# A nanobody against a SHOCT domain-containing protein

The starting design was a 121-residue nanobody (VHH) that sat across strands and loops of its target, a SHOCT domain-containing protein from Flavobacteriaceae.

Target sequence: MKILNLLIFFIFSITYSQTAEYGKLTDKSEYEIYLTKTGDTLKVGDTLTIGIPTSDLGFTYISQGGQRVSNTLSDKKVIVDKLKTYGTKKSGYKMYAHFKGYGLIPVLIDYDTALELGEIKNPKIKLNKEQAISKLKEAKELLDLGVITQADYDKLKSELTPLILK

Starting nanobody: QWQLVESGGGLVQAGGSLRLSCTASGFTFSIDYMGWYRQTAGNEREWVAWISSDGSTEYADSVKGRFTISRDNAKNTVYLQMNSLKPEDTAVYYCAALDLDTPPPLGELYWGQGTPVTVSS

Backbone model:
């Protein structure tokens, strides 16, 4: 009886989980963990918040089915379903985050570019007190003009109040 | 070289039916999603339906309940059964294949040549 063969099978399964790092992407592959351009860690299962499109035609670095995603996804929270690199040895590789729930086809995010340009909200944005007050005053003005709803204003206020009261 | 070849377009009376077919060949990857778009003169292509390799489907609101997409993976063929046709369904219908492994920025759609459908009053 050879019990050793069962152990080899389980060890082989463990080596399939991989960590990727910005600036060291060398293949087209799927990963569980990504060390991002900003030095943060992105994982399958993480929640992302969609930001603001960089084009009047919709998002430039977020796509679905080969098409830009519209601004209707702004402020939605999405769960990373997959982390996968794309590219070639000549062009270099980039990390893409996938999410589901907005139709049959997964939505793809060019993660580092989208984060840098504000198409994904940076969860580590550190507004000082003065910047937080200014942003809240602007939002109040938009509410009074009817550009945003009370629900939109209340959400932003709840996010900024901790920064203001420090 | 890859090909997407549509067939089954033509002229039909309002309230009638047509079945479109599209056969894929020469692709070097498994096709995860196949679908249909349509285009009228002077307008952008409009999405109609998608089907995944596992048979999951999605439809544009304008065709729900009237159109049915299906797929035969063994034949690499996608079908669009179009029932209760309206004059507004008149368009050139394009087969599409989507490869999620193609490098973005926007992914890559592969297109057929199109098959014209005319729905007369």

All structures here were predicted, and every verdict on binding was computed from their interfaces rather than measured. Numbering is sequential along each chain, not an antibody scheme.

The binder's CDR1 residue Y33 lay against the target loop L104, I105 and P106. From CDR2, W50 covered target I105, while E58 met target G103 and L104 and hydrogen-bonded to the latter's backbone. CDR3 spread more widely, reaching that loop, the strand residues around target Y86 and another loop around target G65.

## CDR3 and the hydrophobic target loop

The first variant combined T57->R in CDR2 with P104->T and L109->V in CDR3, and was predicted to weaken binding. In the parent sequence, binder T57 had grazed target L104, P104 had rested on target Y86 and Y96, and L109 on target G65. The variant could not be placed reliably, so a loss of nonpolar contact by CDR3 is only a possible cause.

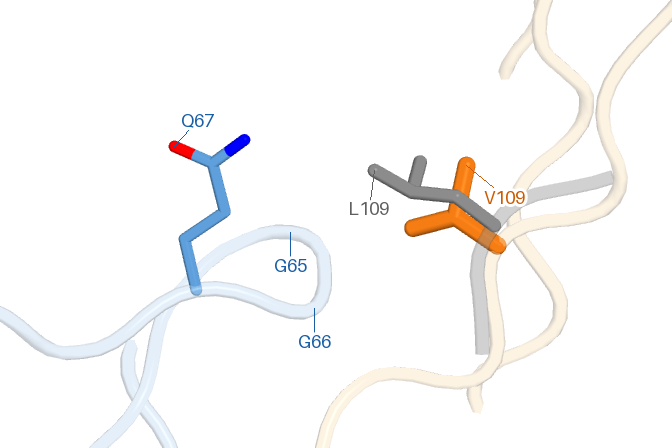
L109->V near target G65, G66 and Q67, with the old side chain gray, the new one orange and target residues blue. Here and below, any dashes link polar atoms that lie close in one sampled model; only those that persist from model to model count as bonds in the text.

With Y33->W, L98->Y and G107->L, predicted binding fell sharply. Binder Y33 had covered the hydrophobic loop, L98 had bridged target G65 and I105, and G107 had brushed target G66. No dependable pose emerged. Each substitution added bulk, which may have crowded the interface.

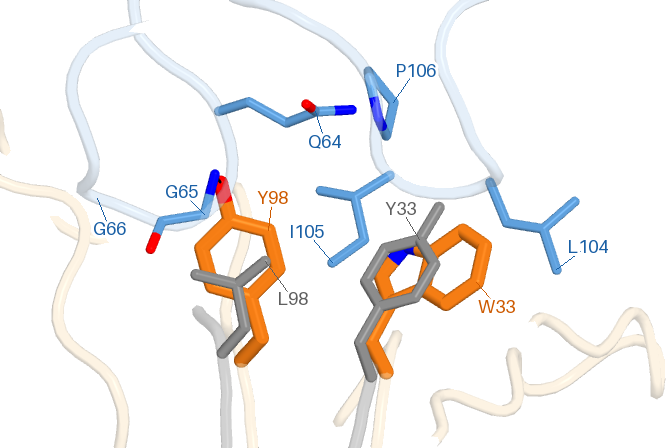
Y33->W and L98->Y with target Q64 to G66 and L104 to P106.

The calculation favored L98->V, P105->G and L106->P, all in CDR3. Binder position 106 changed partners: leucine had lain against target R68, whereas proline settled onto target Y86, Y96 and L108. Proline rings pair well with aromatic faces, and the neighboring glycine, which only skimmed target Y96, may have let the loop bend to suit. Binder V98 kept the contacts with target G65 and I105, and L109 picked up target Q67. The contributions could not be separated, and all three substitutions entered the parent sequence.

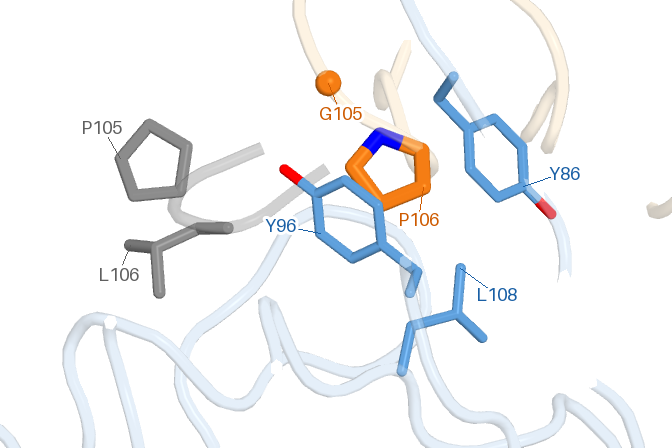
L106->P and P105->G with target Y86, Y96 and L108, the old binder laid onto the new pose.

W50->D, E58->Q and V98->K together were strongly disfavored. Binder W50 and V98 had both touched target I105, while E58 held the adjacent backbone. The prediction gave no trustworthy arrangement, but putting charges against an isoleucine would plausibly cost both hydrophobic contact and hydration.

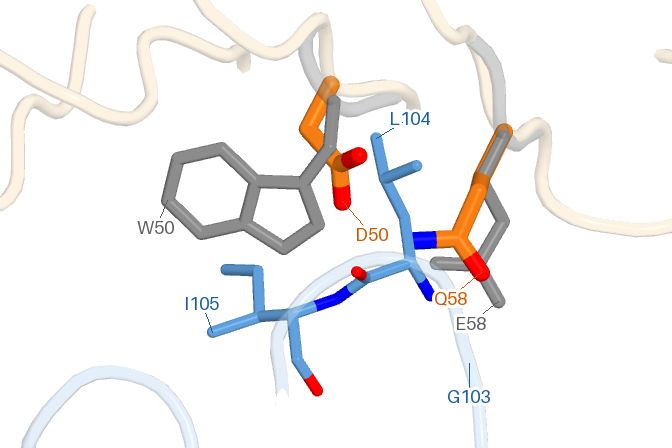
E58->Q and W50->D with target G103, L104 and I105, the variant laid onto the earlier pose.

A variant carrying E58->R, P106->R and G107->D was predicted to bind far more weakly. It reversed the charge beside target G103 and L104, removed the proline from target Y86 and Y96, and introduced an acid near target G66. Its pose was uncertain, leaving the responsible change unidentified.

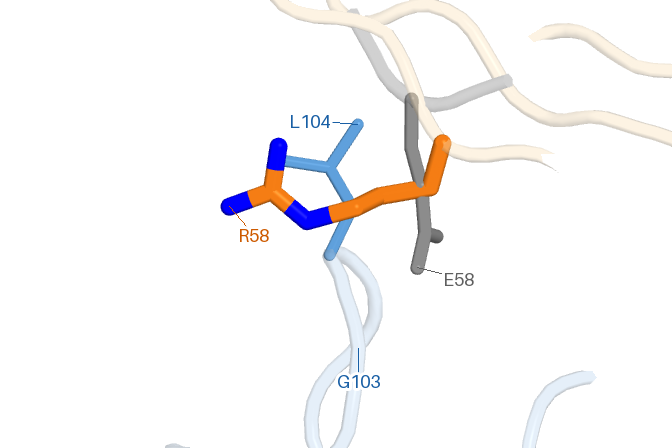
E58->R beside target G103 and L104.

## CDR1, CDR2 and the strand-facing part of CDR3

On its own, S53->T in CDR2 left predicted binding essentially unchanged. Neither side chain made a consistent contact with the target, so the extra methyl group presumably had little to act on. The parent sequence kept serine.

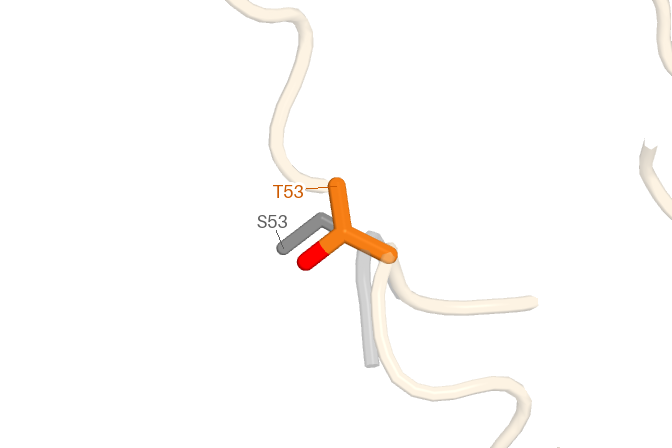
S53->T, with no target residue close enough to be drawn.

The single CDR1 substitution I31->P was predicted to strengthen binding and was carried forward. Contacts did not explain this, since neither residue steadily engaged the target. Proline restricts the backbone and might have steadied the loop bearing binder Y33, but that is conjecture.

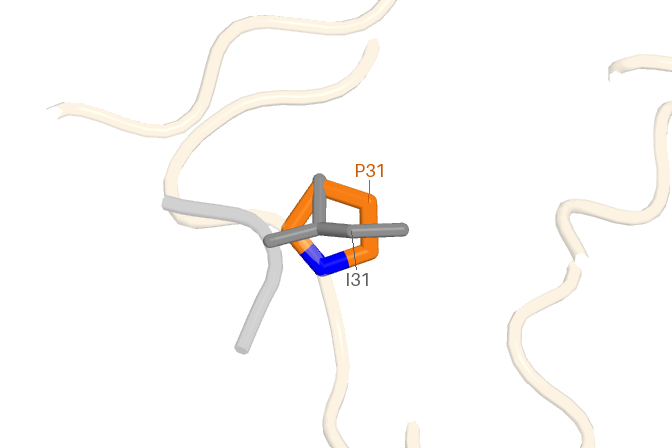
I31->P, with no target residue near enough to appear.

S53->T returned alongside L100->I and P103->G, and the calculation favored the combination. Binder T53 still had no steady partner, and I100 preserved leucine's backbone hydrogen bond to target Y86 and its contact with target P106. Binder P103 had only brushed target K28, G87 and T88, but glycine formed a backbone hydrogen bond to K28. The backbones of binder T102 and D101 also gained bonds, to target K28 and K84 respectively. Glycine may have freed this stretch to turn its carbonyls toward the lysines, although no variant isolated that effect. All three substitutions joined the parent sequence.

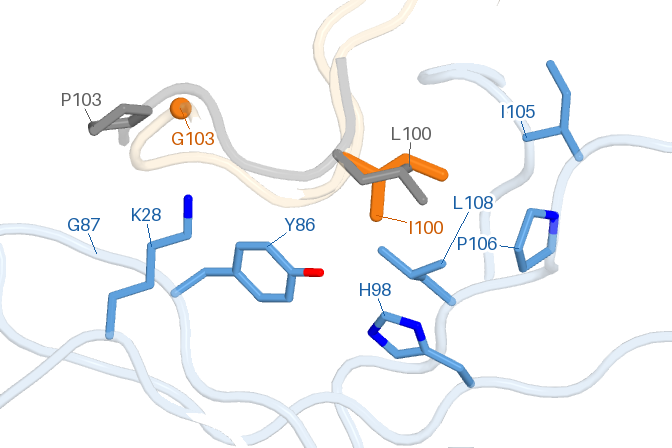
L100->I and P103->G with target K28, Y86, G87, H98, I105, P106 and L108.

## Around target L104 and the lysine patch

The set W50->V, E58->Y and G107->K greatly weakened predicted binding. The nanobody adopted a different pose: position 50 moved from target I105 to L104, and position 58 left target G103 and L104 for K100 and G101. Binder G107 had by now been making a backbone-to-backbone hydrogen bond with target G66, whereas lysine lay against target G65 and I105. The new contacts apparently did not make up for the old arrangement.

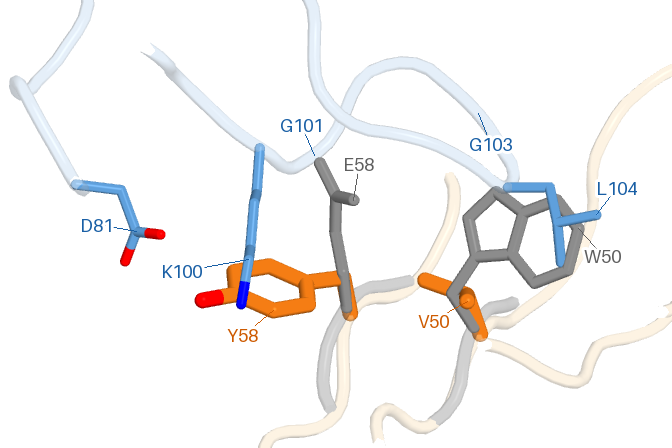
E58->Y and W50->V with target D81, K100, G101, G103 and L104, the old binder laid onto the new pose.

Y33->V, P104->L and G107->Y were heavily disfavored as a group. The pose shifted, and valine reached only I105 of the target loop that tyrosine had spanned. Binder positions 104 and 107 gave up their main-chain bonds with target G87 and G66 for glancing contacts, and I100 lost its bond to target Y86. Binder framework residue Y37 gained a hydrogen bond to target G65, but CDR3 seemed to have slipped out of register.

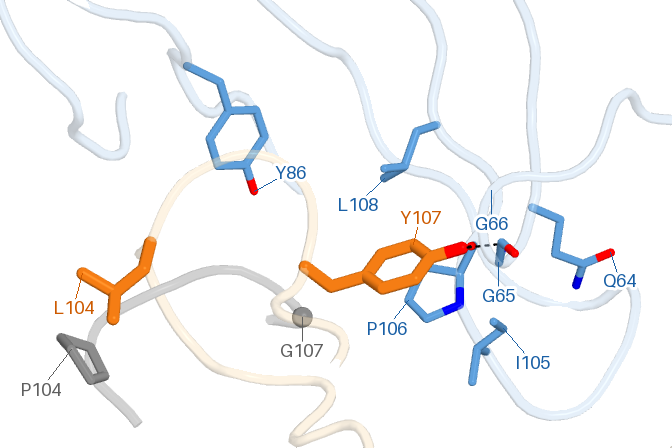
G107->Y and P104->L with target Q64 to G66, Y86, I105, P106 and L108, the old binder laid onto the new pose.

E58->D alone made little difference to the calculation and was not kept. The shorter acid only grazed target G103 and L104, without glutamate's hydrogen bond, and the bond between binder G107 and target G66 also disappeared. This suggested that neither bond was essential.

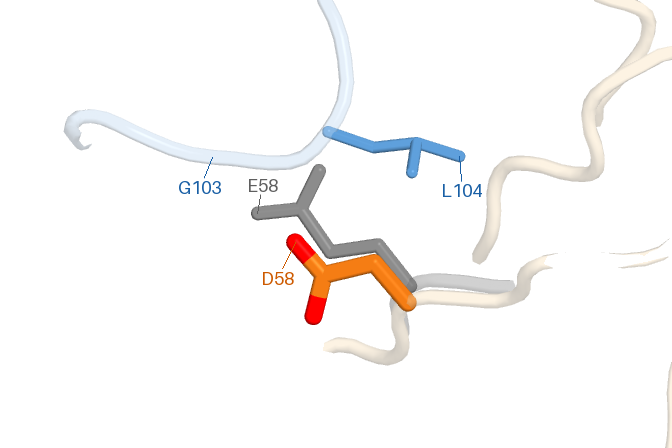
E58->D beside target G103 and L104.

Predicted binding dropped steeply with D101->G, G105->P and P106->L. Binder D101 had formed salt bridges with target K82 and K84, while G105 lay near target Y86 and P106 rested on Y86 and Y96. No reliable pose was found. Losing the charge and changing the loop's backbone preferences were both plausible causes.

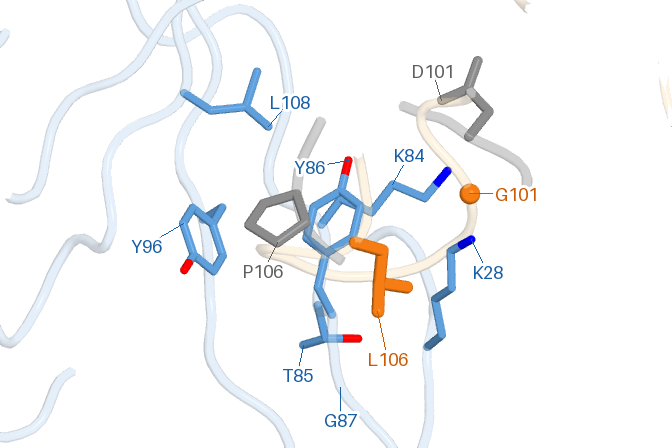
P106->L and D101->G with target K28, K84 to G87, Y96 and L108, the variant laid onto the earlier pose.

Y33->R, made alone, was predicted to weaken binding severely. Tyrosine had offered a broad ring to target L104, I105 and P106, and with arginine the nanobody could no longer be placed with confidence. A flexible, charged side chain was probably a poor match for that nonpolar surface.

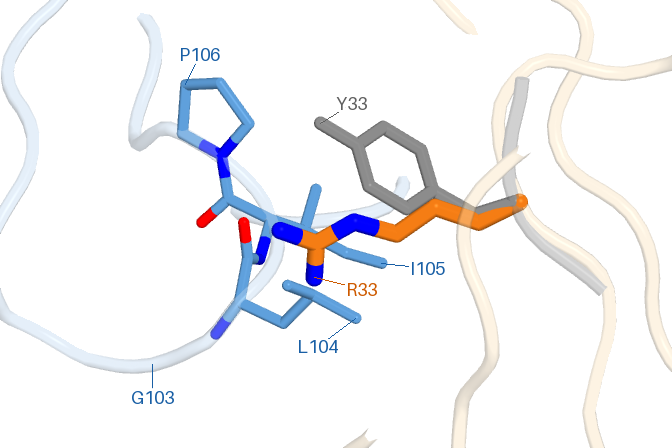
Y33->R with target G103 to P106, the variant laid onto the earlier pose.

## The CDR3 backbone along the strands

The variant with Y33->A, T102->N and G103->Y fared far worse in the calculation. Alanine scarcely reached target I105. Binder positions 102 and 103 lost their backbone bonds to target K28, with asparagine brushing target K84 and tyrosine moving onto target L108. The bond from binder P104 to target G87 went too. New framework bonds, from binder Y37 to target G65 and R45 to target Q67, seemingly could not compensate.

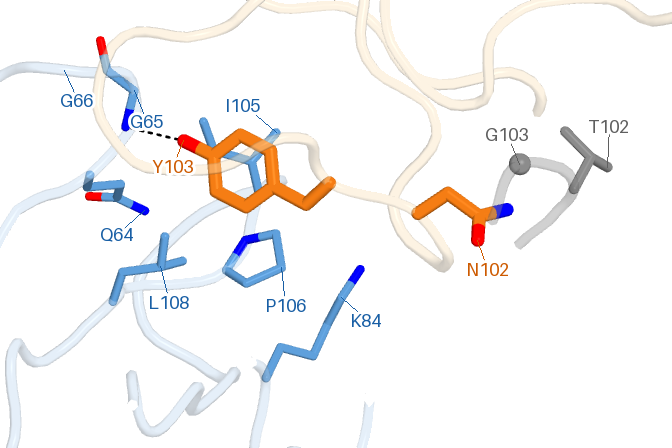
G103->Y and T102->N with target Q64 to G66, K84, I105, P106 and L108, the old binder laid onto the new pose.

S56->G, V98->L and P104->L were disfavored. Binder position 56 remained marginal to target L104, and position 98 exchanged target G65 for I105. Binder P104 had bonded to the backbone of target G87 and leaned on T88, but leucine found no steady partner. Nearby, binder D101 lost its hydrogen bond to target K28 and its salt bridge with K84, so the proline may have helped organize this segment.

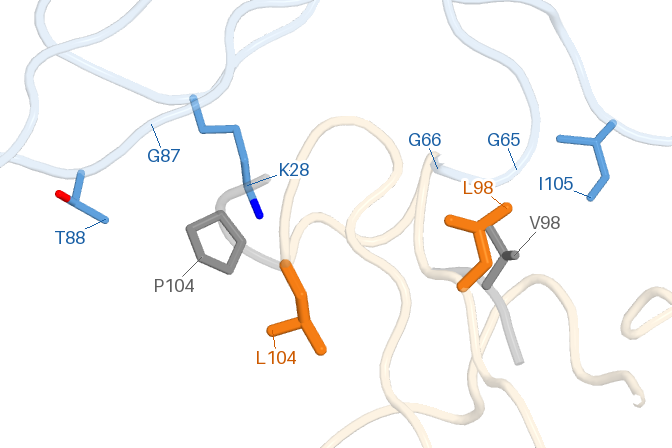
V98->L and P104->L with target K28, G65, G66, G87, T88 and I105.

Combining I100->V, P106->Y and L109->Q gave much weaker predicted binding. Valine kept the backbone bond to target Y86 but moved from target P106 to L108, and glutamine added a hydrogen bond to target Q67. The new tyrosine made no lasting contact, and binder P104 took over target Y86 and Y96. Binder residues 101 to 103 meanwhile lost backbone bonds to target K84 and K28, which likely outweighed the gains.

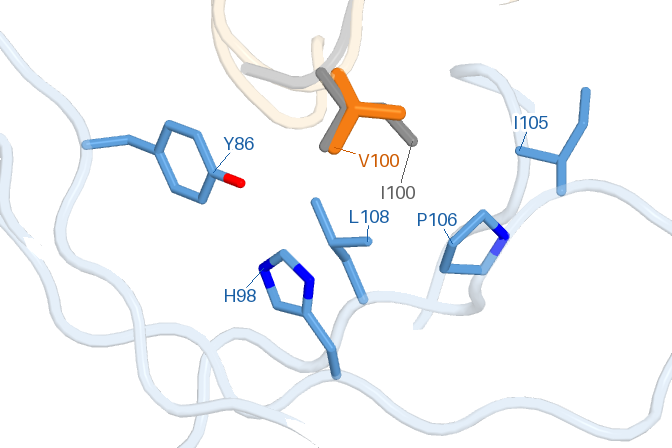
I100->V with target Y86, H98, I105, P106 and L108.

The calculation strongly disfavored E58->N, I100->Y and P106->L. Asparagine retained the hydrogen bond to target L104, but the pose shifted. Tyrosine lay on target Y86 and L108 without the former backbone bond, and leucine left the target tyrosines for Q67 and R68. Binder D32 gained a salt bridge with target K28, while D101 lost its backbone bonds to target K28 and K84. Larger side chains may have displaced CDR3 from its seat.

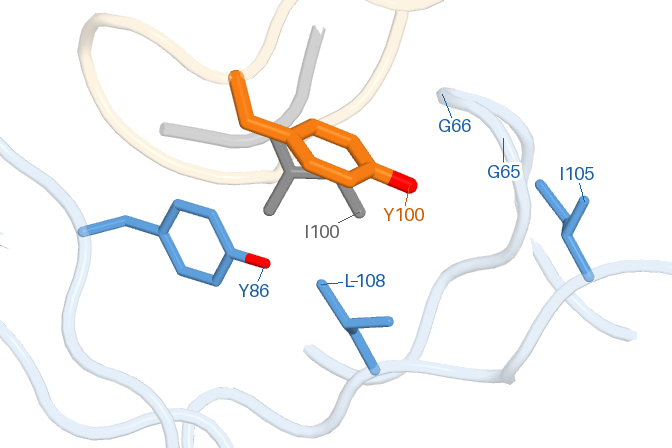
I100->Y with target G65, G66, Y86, I105 and L108, the old binder laid onto the new pose.

## The interface as a whole

The best design carried I31->P, S53->T, L98->V, L100->I, P103->G, P105->G and L106->P. It was predicted to bind far better than the start, with moderate confidence in the modelled interface.

Final nanobody: QWQLVESGGGLVQAGGSLRLSCTASGFTFSPDYMGWYRQTAGNEREWVAWISTDGSTEYADSVKGRFTISRDNAKNTVYLQMNSLKPEDTAVYYCAAVDIDTGPGPGELYWGQGTPVTVSS

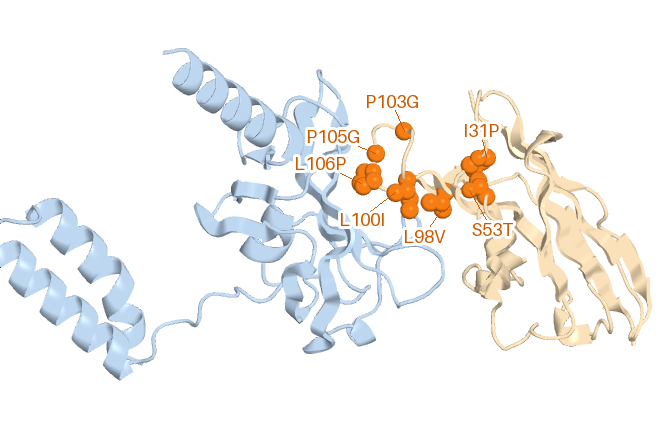
The final complex, with the target pale blue, the binder pale orange and side chains that differ from the start as orange spheres.

Over the target's L104 to P106 loop, the predictions favored an aromatic, nonpolar cover made of binder Y33, W50 and I100. The evidence was firmest for Y33, where a change to arginine alone was very costly. Binder position 58 accepted either glutamate or aspartate, and proline was favored at 31 despite having no steady contact.

Along the strands, the predictions favored a CDR3 rich in proline and glycine, with an acid at binder 101 facing target K82 and K84. Binder P104 sat at target G87 and T88, and binder P106 against target Y86 and Y96. Glycines at binder 103, 105 and 107 probably helped the backbone approach and hydrogen-bond, while V98 and L109 met target G65 and Q67.

The predictions argued against putting charged or small residues at binder 33 and 50, removing the acid at 101, and replacing this loop's final prolines and glycines with bulky side chains. Most of those changes came in groups, so they say more about each patch than about any single position.